Scientist: Which surface of the target does this binder cover?

Colleague: A mostly helical patch on a DUF86 domain-containing protein from Aurantimonadaceae, with both hydrophobic and charged side chains. The structures and outcomes we discuss are computed predictions, unverified by measurement.

Scientist: The target sequence is: MADLLRSLVKWCRETEGLLAEAPDEIFAQSRLHELALSKAVEQVGELCGRLLLKYPSFAEQNEALELQAAYGMRNRLGHGYDDIIVQIVVNTGRHDIPALRAAVERILTDAGEPLS

Our first reference, a 93-residue minibinder, is: MEEERKREKADKVVEGLKELLKDNPDLQSNLVYLRAIANFPESFIEGLGFTSKKRIIRKFKEMKEKIKEKAEEGSELFKKGIELIDKALKRLE

Folding the sequences together gives this model.
């Protein structure tokens, strides 16, 4: 489980790094930025789904992480690039992913596990 | 009949709400879900972001209270803002 949580932290940080380098408008105007951000958010959602499926007791004890919602969003990202979807991906990366990263880092630290 | 005209009308309301909510960044960040729910079919509404329906519903109710506090009663923004949010809440519930 700890390796999966560390992978989740890594992809959350990757997402945050992509957004730190560009204003929000670039993700609607540049296919390169859009694909990179969407892939990073997709990976976060995929790892959340693995936690939900492999460790249901962990998921139940940590409902505030929103693992089911994150996995559900991963499924949405395969349906094309409506500008509303791009706006949702940017919003998720700006507001939800930093909170998820911080919460998972706290869980790892409280368990005596390394973040990396 | 015209999905583009309906989307344009909903987007106009959302743009007005962005200005109304400029001092409430938490609520403003949730306007994208209002836009999505207004424009996507019911089967697509699940999994719109890293947030639950329950949290989205709570934010929409908070938006309604802010509209009642800050917008002039009888204005187009008051009327259409409440109407859009009520429609979105009905689709979530």
């Amino acid at each position: 489980m700890a390796d999966l949580l560390r992978s989740l932290v890594k992809w959350c940080r990757e997402t945050e790094g992509l957004l730190a380098e560009a204003p929000d408008e670039i993700f609607a105007q540049s296919r390169l930025h859009e694909l990179a951000l969407s892939k990073a958010v997709e990976q976060v959602g995929e790892l959340c789904g693995r936690l939900l499926l492999k460790y249901p007791s962990f998921a139940e004890q940590n409902e505030a992480l929103e693992l089911q919602a994150a996995y559900g969003m991963r499924n949405r990202l395969g349906h094309g690039y409506d500008d509303i979807i791009v706006q949702i991906v940017v919003n998720t990366g700006r507001h939800d992913i930093p909170a998820l990263r911080a919460a998972v880092e706290r869980i790892l630290t409280d368990a005596g596990e390394p973040l990396s | 009949m015209e999905e583009e005209r309906k989307r344009e009308k909903a987007d106009k309301v959302v743009e007005g709400l962005k200005e109304l909510l400029k001092d409430n960044p938490d609520l403003q960040s949730n306007l994208v879900y209002l836009r999505a729910i207004a424009n996507f079919p019911e089967s697509f509404i699940e999994g719109l972001g890293f947030t639950s329906k329950k949290r989205i519903i709570r934010k929409f109710k908070e938006m309604k209270e802010k509209i009642k506090e800050k917008a002039e009663e009888g204005s187009e923004l008051f009327k259409k803002g409440i109407e859009l949010i009520d429609k979105a809440l009905k689709r979530l519930e």

The binder's loop residue Gly49 grazes target Ala69, Ala70, Met73, Ile88 and Thr92. Is Gly49→Ser neutral for binding?

Colleague: No, it is predicted to be highly detrimental. The mutant has no reliable placement on the target. Perhaps even a small side chain is crowded here, or the loop needs glycine's backbone freedom.

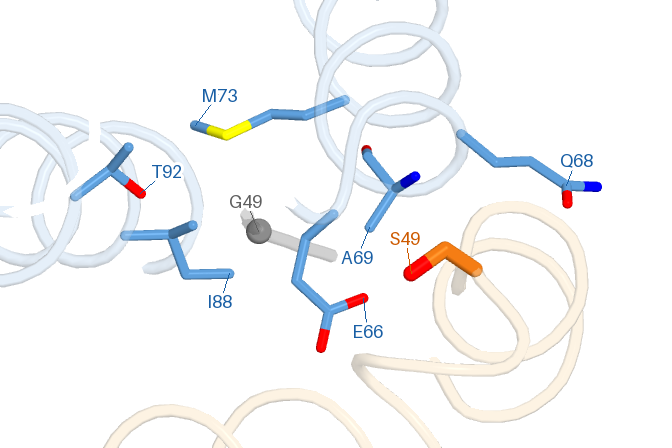
Gly49→Ser is overlaid on the reference pose near target Ala69, Met73, Ile88 and Thr92, with the old residue gray, the new orange and the target's blue. Dashes in these pictures mark polar contacts in a single prediction; the text follows the consensus of the predictions, so the two can differ.

Scientist: Tyr33, in the binder's second helix, hydrogen-bonds to target Asn91. What happens to affinity with Tyr33→Pro?

Colleague: Predicted affinity falls sharply, and the bound arrangement becomes uncertain. Proline lacks both the hydroxyl and a backbone NH, so it may distort the helix besides losing that bond.

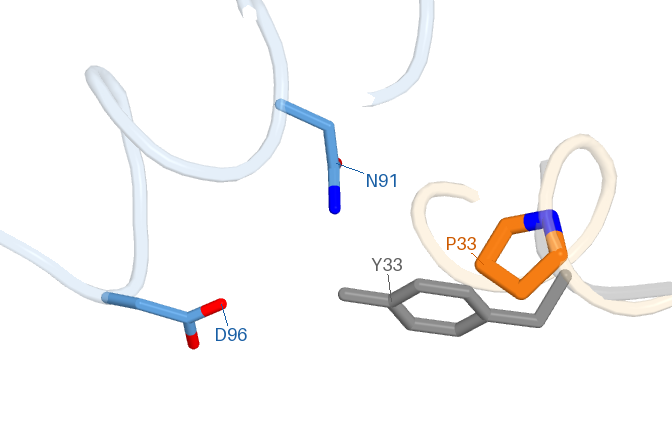
Tyr33→Pro is overlaid on the reference pose beside target Asn91 and Asp96.

Scientist: In the binder's loop, Phe40 rests against target Asp82, Ile84 and Ile85, Phe44 against Arg76, His79 and Ile85, and Leu48 against Ile88. What's the verdict on Phe40→Tyr + Phe44→Asp + Leu48→Val?

Colleague: Unfavorable, with weaker predicted binding. Val48 still meets target Ile88, but Tyr40 and Asp44 make no lasting contact. Lost hydrophobic packing is a plausible cause, though no single substitution can be blamed.

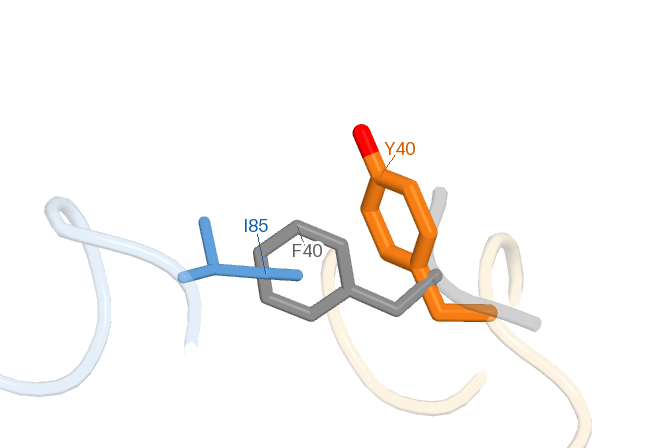
Phe40→Tyr appears near target Ile85, with the old binder overlaid on the new pose.

Scientist: Back to the tyrosine that bonds to target Asn91: would swapping the reference for Tyr33→His improve our binder?

Colleague: No, a large setback is predicted. His33 only brushes Asn91, perhaps because it has less reach. Binder Arg7 also loses its salt bridges to target Asp82 and Asp83, suggesting a wider shift.

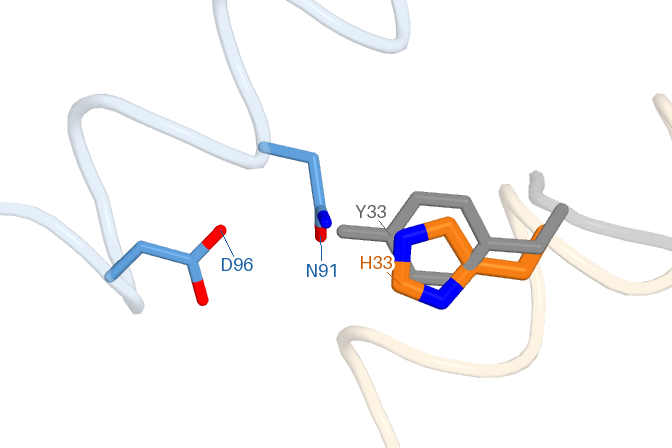
Tyr33→His is shown with target Asn91 and Asp96.

Scientist: Binder Arg35, in the second helix, forms a salt bridge with target Asp83, lies against Ile84 and hydrogen-bonds to Gln87. In the binder's loop, Glu46 has a backbone hydrogen bond with target Arg76, while Phe50 nestles among target Val41, Val44, Ala70, Met73, Thr92, Asp96, Ile97 and Leu100. Does Arg35→Lys + Glu46→Gln + Phe50→Leu disrupt association?

Colleague: Yes, predicted association is severely disrupted, with no dependable pose. Leucine may underfill that pocket and lysine may not reproduce arginine's bonds, but the effects cannot be separated.

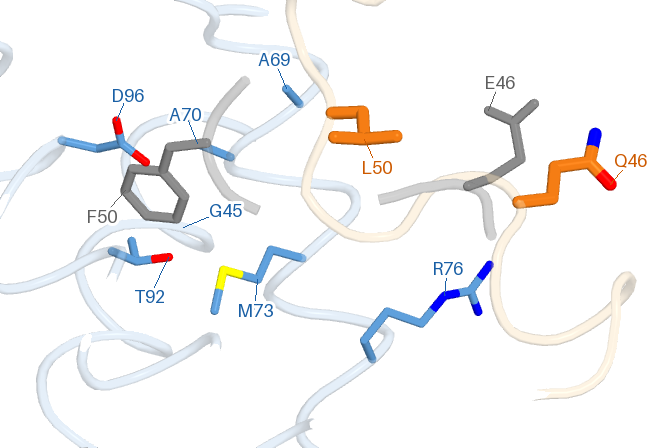
Phe50→Leu and Glu46→Gln are overlaid on the reference pose near target Ala70, Met73, Arg76 and Thr92.

Scientist: Binder Asn39, in the second helix, touches target Ile84, while Glu46 and Leu48 meet target Arg76 and Ile88. Is Asn39→Tyr + Glu46→Met + Leu48→Val predicted to strengthen or weaken binding?

Colleague: It is predicted to weaken it greatly. Val48 contacts target Arg76 and Ile88, but Tyr39 and Met46 only skim their partners. The binder's Arg7 and Arg35 each lose a salt bridge, which may contribute.

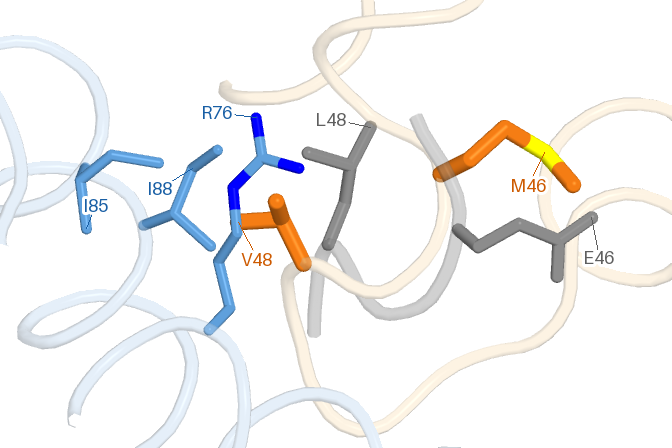
Leu48→Val and Glu46→Met are shown with target Arg76, Ile85 and Ile88.

Scientist: Arg7, in the binder's first helix, pairs with target Asp82 and Asp83 and leans on Ile84. The binder's loop residue Ile45 grazes target Arg76, and Leu48 covers target Ile88. Is Arg7→Lys + Ile45→Pro + Leu48→Val neutral?

Colleague: No, it is predicted to be detrimental. Val48 keeps its contact, but neither Lys7 nor Pro45 holds the target. New hydrogen bonds from binder Tyr33 to target Thr92 and Asp96 apparently fail to compensate.

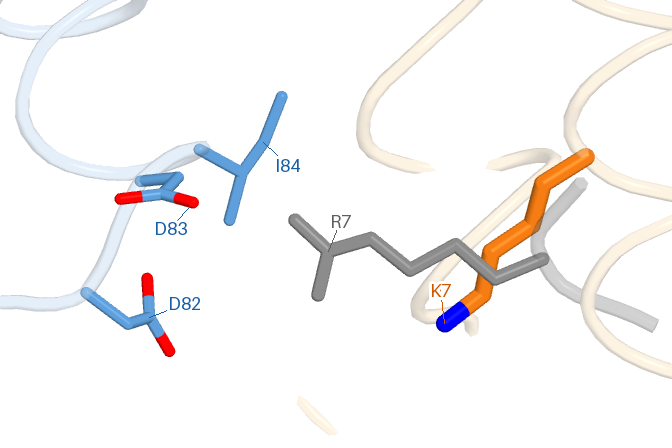
Arg7→Lys is shown with target Asp82, Asp83 and Ile84.

Scientist: What happens to affinity with Ile45→Gln alone, replacing that light touch on target Arg76?

Colleague: Computed affinity falls. Gln45 finds no stable partner, and binder Arg7 loses its contacts. Isoleucine might help shape the loop, but its own contacts don't explain the result.

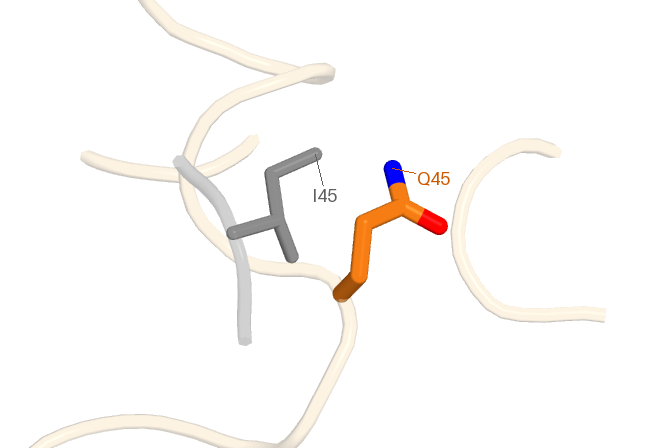
Ile45→Gln is shown with no target residue close enough to draw.

Scientist: Binder Ser29, in the second helix, has a backbone hydrogen bond with target Asn91 and touches His95. Binder Gly49 skims the surface beside Phe50's pocket. What's the verdict on Ser29→Val + Gly49→Tyr + Phe50→Tyr?

Colleague: Very unfavorable, with much weaker predicted binding and no trustworthy pose. Replacing Gly49 could be enough, judging by the serine mutant, though burying a hydroxyl at position 50 may also cost.

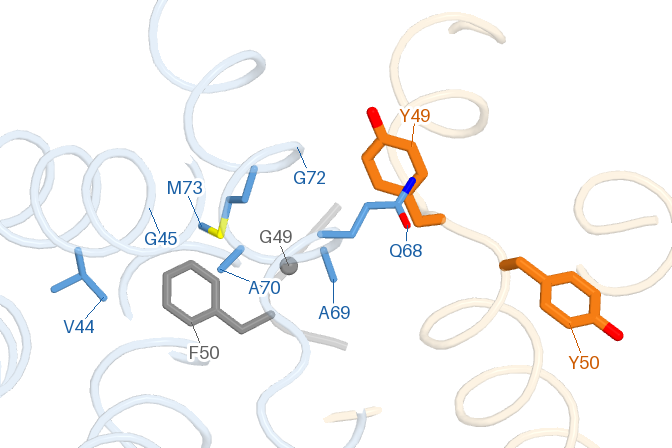
Phe50→Tyr and Gly49→Tyr are overlaid on the reference pose near target Val44, Ala69, Ala70 and Met73.

Scientist: Would Ile45→Arg, again at the position grazing target Arg76, improve on the reference?

Colleague: No, a setback is predicted. Arg45 makes no persistent contact, and binder Arg7 disengages again. The resemblance to glutamine suggests that losing isoleucine matters more than adding charge.

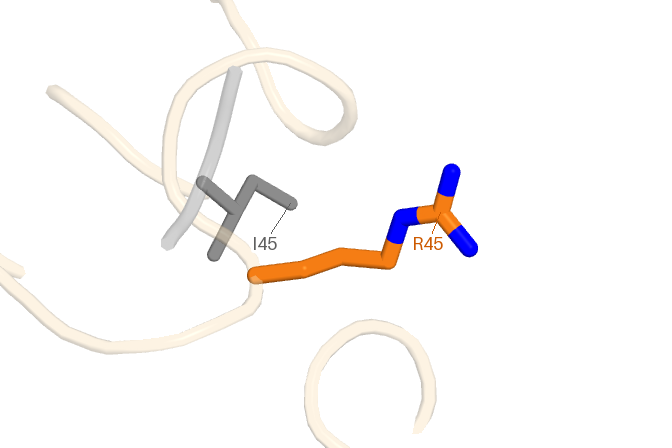
Ile45→Arg is shown with no target residue within drawing distance.

Scientist: Does Phe50→Glu, in the pocket lined by target Val44, Met73 and Leu100, disrupt association?

Colleague: Yes, modelled association suffers badly, and no convincing complex emerges. This substitution isolates position 50: a carboxylate probably pays heavily to leave water for a mostly hydrophobic pocket, and cannot replace the ring's packing.

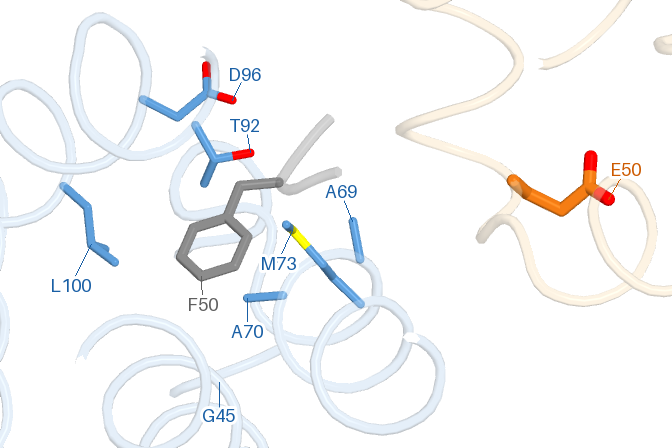
Phe50→Glu is overlaid on the reference pose among target Ala70, Met73, Asp96 and Leu100.

Scientist: The binder's loop residues Ser43 and Glu46 have backbone hydrogen bonds with target Arg76, and its third-helix Arg55 pairs with target Glu66. Should Ser43→Arg + Glu46→Asp + Arg55→His strengthen or weaken binding?

Colleague: It is expected to weaken it greatly. Arg43 gains a salt bridge to target Asp82, but Asp46 disengages, His55 scarcely reaches target Glu66, and binder Arg7 loses its bridges. The new arginine may be competing with Arg7.

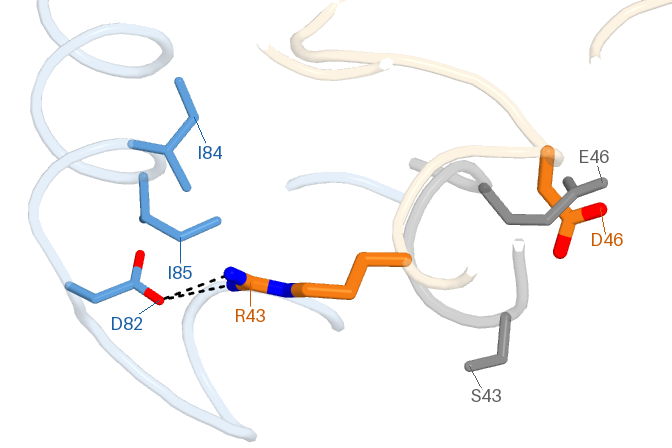
Ser43→Arg and Glu46→Asp appear with target Asp82, Ile84 and Ile85, with the old binder overlaid on the new pose.

Scientist: Is Arg35→Leu, at the position engaging target Asp83, Ile84 and Gln87, a neutral change?

Colleague: No, it is predicted to be strongly detrimental. Leucine keeps the packing against Ile84 but loses the salt bridge and hydrogen bond, so those polar links probably supply much of arginine's value.

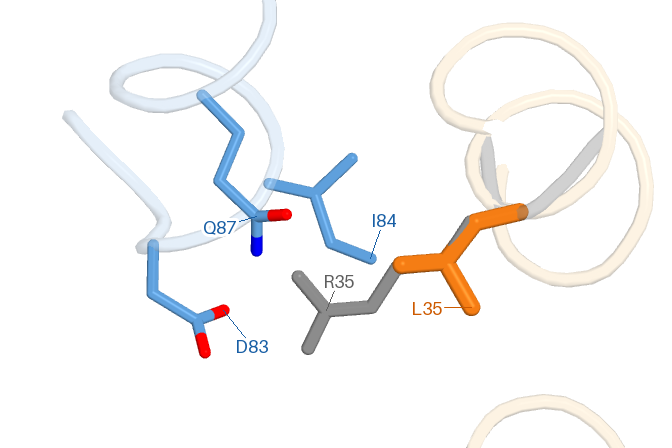
Arg35→Leu is shown with target Asp83, Ile84 and Gln87.

Scientist: Binder Phe44 lies against target Arg76, His79 and Ile85. What happens to affinity with Phe44→Gln?

Colleague: Predicted affinity rises, and this mutant becomes the reference. Gln44 only brushes Arg76, and binder Ser43 and Glu46 lose their backbone bonds to it, so the contacts don't explain the gain. A neutral polar side chain may simply suit this partly charged spot.

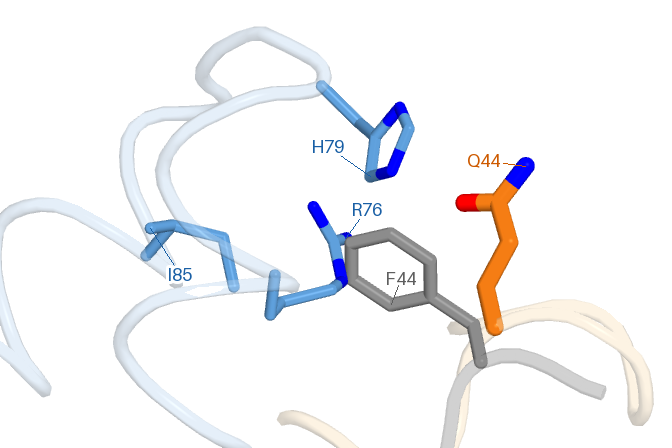
Phe44→Gln is shown with target Arg76, His79 and Ile85.

Scientist: Binder Ser29 meets target Asn91 and His95, Arg35 holds target Asp83, Ile84 and Gln87, and the loop's Gly47 skims target Gly72, Met73 and Arg76. What's the verdict on Ser29→Ala + Arg35→Gln + Gly47→Asp?

Colleague: Unfavorable: predicted binding is weaker than the new reference's. Ala29 preserves serine's contacts and Asp47 settles against target Gly72, but Gln35 loses the salt bridge and hydrogen bond. Given the leucine result, position 35 is the likeliest cause.

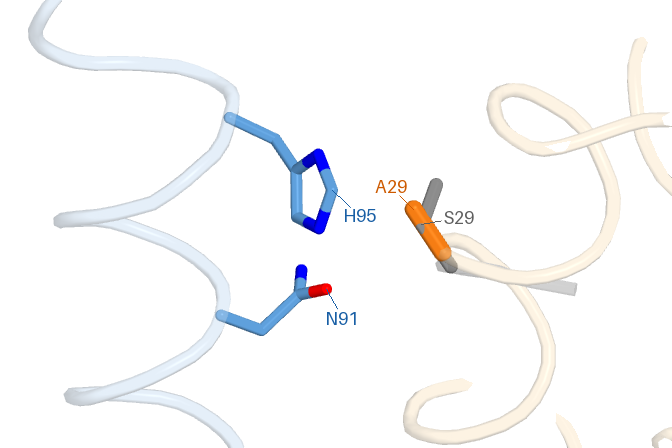
Ser29→Ala is shown with target Asn91 and His95.

Scientist: Would Leu48→Val by itself, at the contact with target Ile88, improve on the reference?

Colleague: No, the prediction is a large setback. Valine still touches Ile88, but binder Arg7 loses target Asp82, and both Arg7 and Arg35 come off target Ile84. The shorter, beta-branched side chain may change how the binder sits, and may have hurt the earlier combinations too.

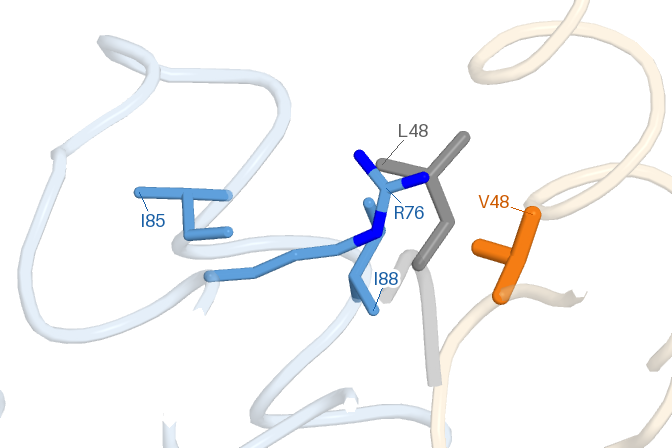
Leu48→Val is shown with target Arg76, Ile85 and Ile88.

Scientist: The pocket around binder Phe50 includes target Asp96 alongside its hydrophobic residues. Does Phe50→Lys disrupt association?

Colleague: Yes, severe disruption is predicted, leaving the binder without a credible placement. Both charges fare badly here, suggesting that the pocket needs nonpolar bulk.

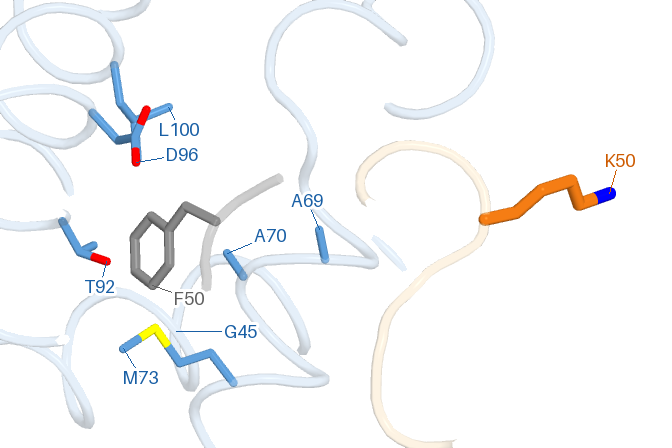
Phe50→Lys is overlaid on the reference pose among target Ala70, Met73, Asp96 and Leu100.

Scientist: Binder Ser29 contacts target Asn91 and His95, Gly47 skims the area around target Gly72, and the loop's Thr51 grazes target Glu66 and Ala69. Should Ser29→Ala + Gly47→Asp + Thr51→Val strengthen or weaken binding?

Colleague: It is predicted to strengthen it, and all three substitutions join Gln44 in the reference. Ala29 retains its contacts, since a backbone bond needs no hydroxyl. Asp47 rests on target Gly72, and Val51 touches as lightly as threonine. The added packing may help, but no substitution is isolated: compared with the earlier Ala29 and Asp47 mutant, this one both keeps Arg35 and adds Val51.

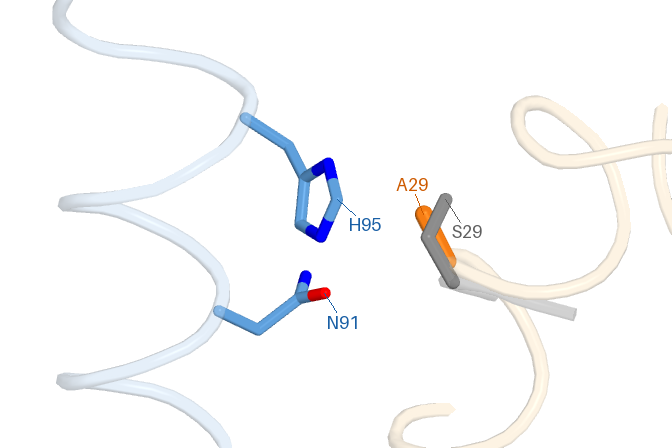
Ser29→Ala appears beside target Asn91 and His95.

Scientist: In this reference, binder Arg35 still bridges to target Asp83, Gln44 has a backbone hydrogen bond with target Arg76, and Asp47 meets target Gly72. Is Arg35→Leu + Gln44→Asn + Asp47→Asn neutral?

Colleague: No, it is predicted to be very detrimental. Both asparagines maintain the existing contacts, but Leu35 keeps only target Ile84, and binder Arg7 disengages. Losing the links to the target's aspartates is the probable cause, in line with Arg35→Leu alone.

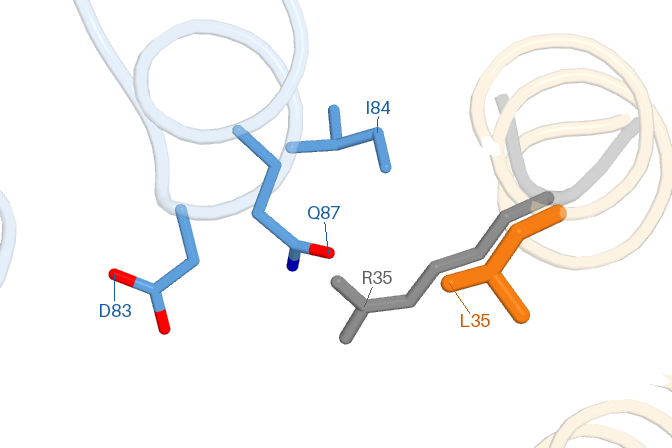
Arg35→Leu appears beside target Asp83, Ile84 and Gln87.

Scientist: Which design comes out best overall?

Colleague: The one carrying Ser29→Ala + Phe44→Gln + Gly47→Asp + Thr51→Val. It is predicted to bind better than the starting design, with a confidently modelled interface.

Its sequence is: MEEERKREKADKVVEGLKELLKDNPDLQANLVYLRAIANFPESQIEDLGFVSKKRIIRKFKEMKEKIKEKAEEGSELFKKGIELIDKALKRLE

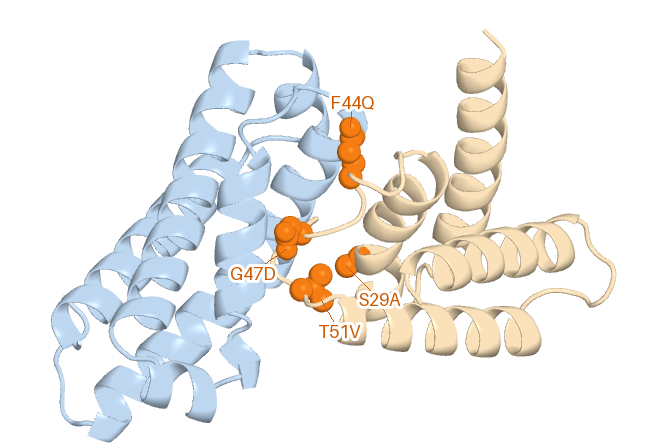
The final complex shows the target in pale blue and the binder in pale orange, with side chains that differ from the start as orange spheres.

Scientist: So what does this target want from a binder?

Colleague: The predictions favor a hydrophobic anchor supported by salt bridges. The binder's loop places Phe50 in the pocket around target Met73, with glycine at 49 and leucine at 48 over target Ile88. Binder Arg35 engages target Asp83 and Gln87, and Arg7 pairs with target Asp82 and Asp83, although Arg7 is never changed alone. Tyrosine is preferred at 33, where it finally rests against target Ile88, and isoleucine at 45 despite its minimal contact. Binder Val32, Asn39 and Phe40 add packing around the target's isoleucines, while Ser52 and Arg55 hold target Glu66, though their individual worth is untested.

The predictions also favor glutamine over phenylalanine at binder position 44, and Ala29, Asp47 and Val51 as a set. They argue against charge at 50, proline or histidine at 33, and giving up arginine's polar bonds at 35. Beside the anchor, they disfavor even substitutions as modest as Gly49→Ser and Leu48→Val.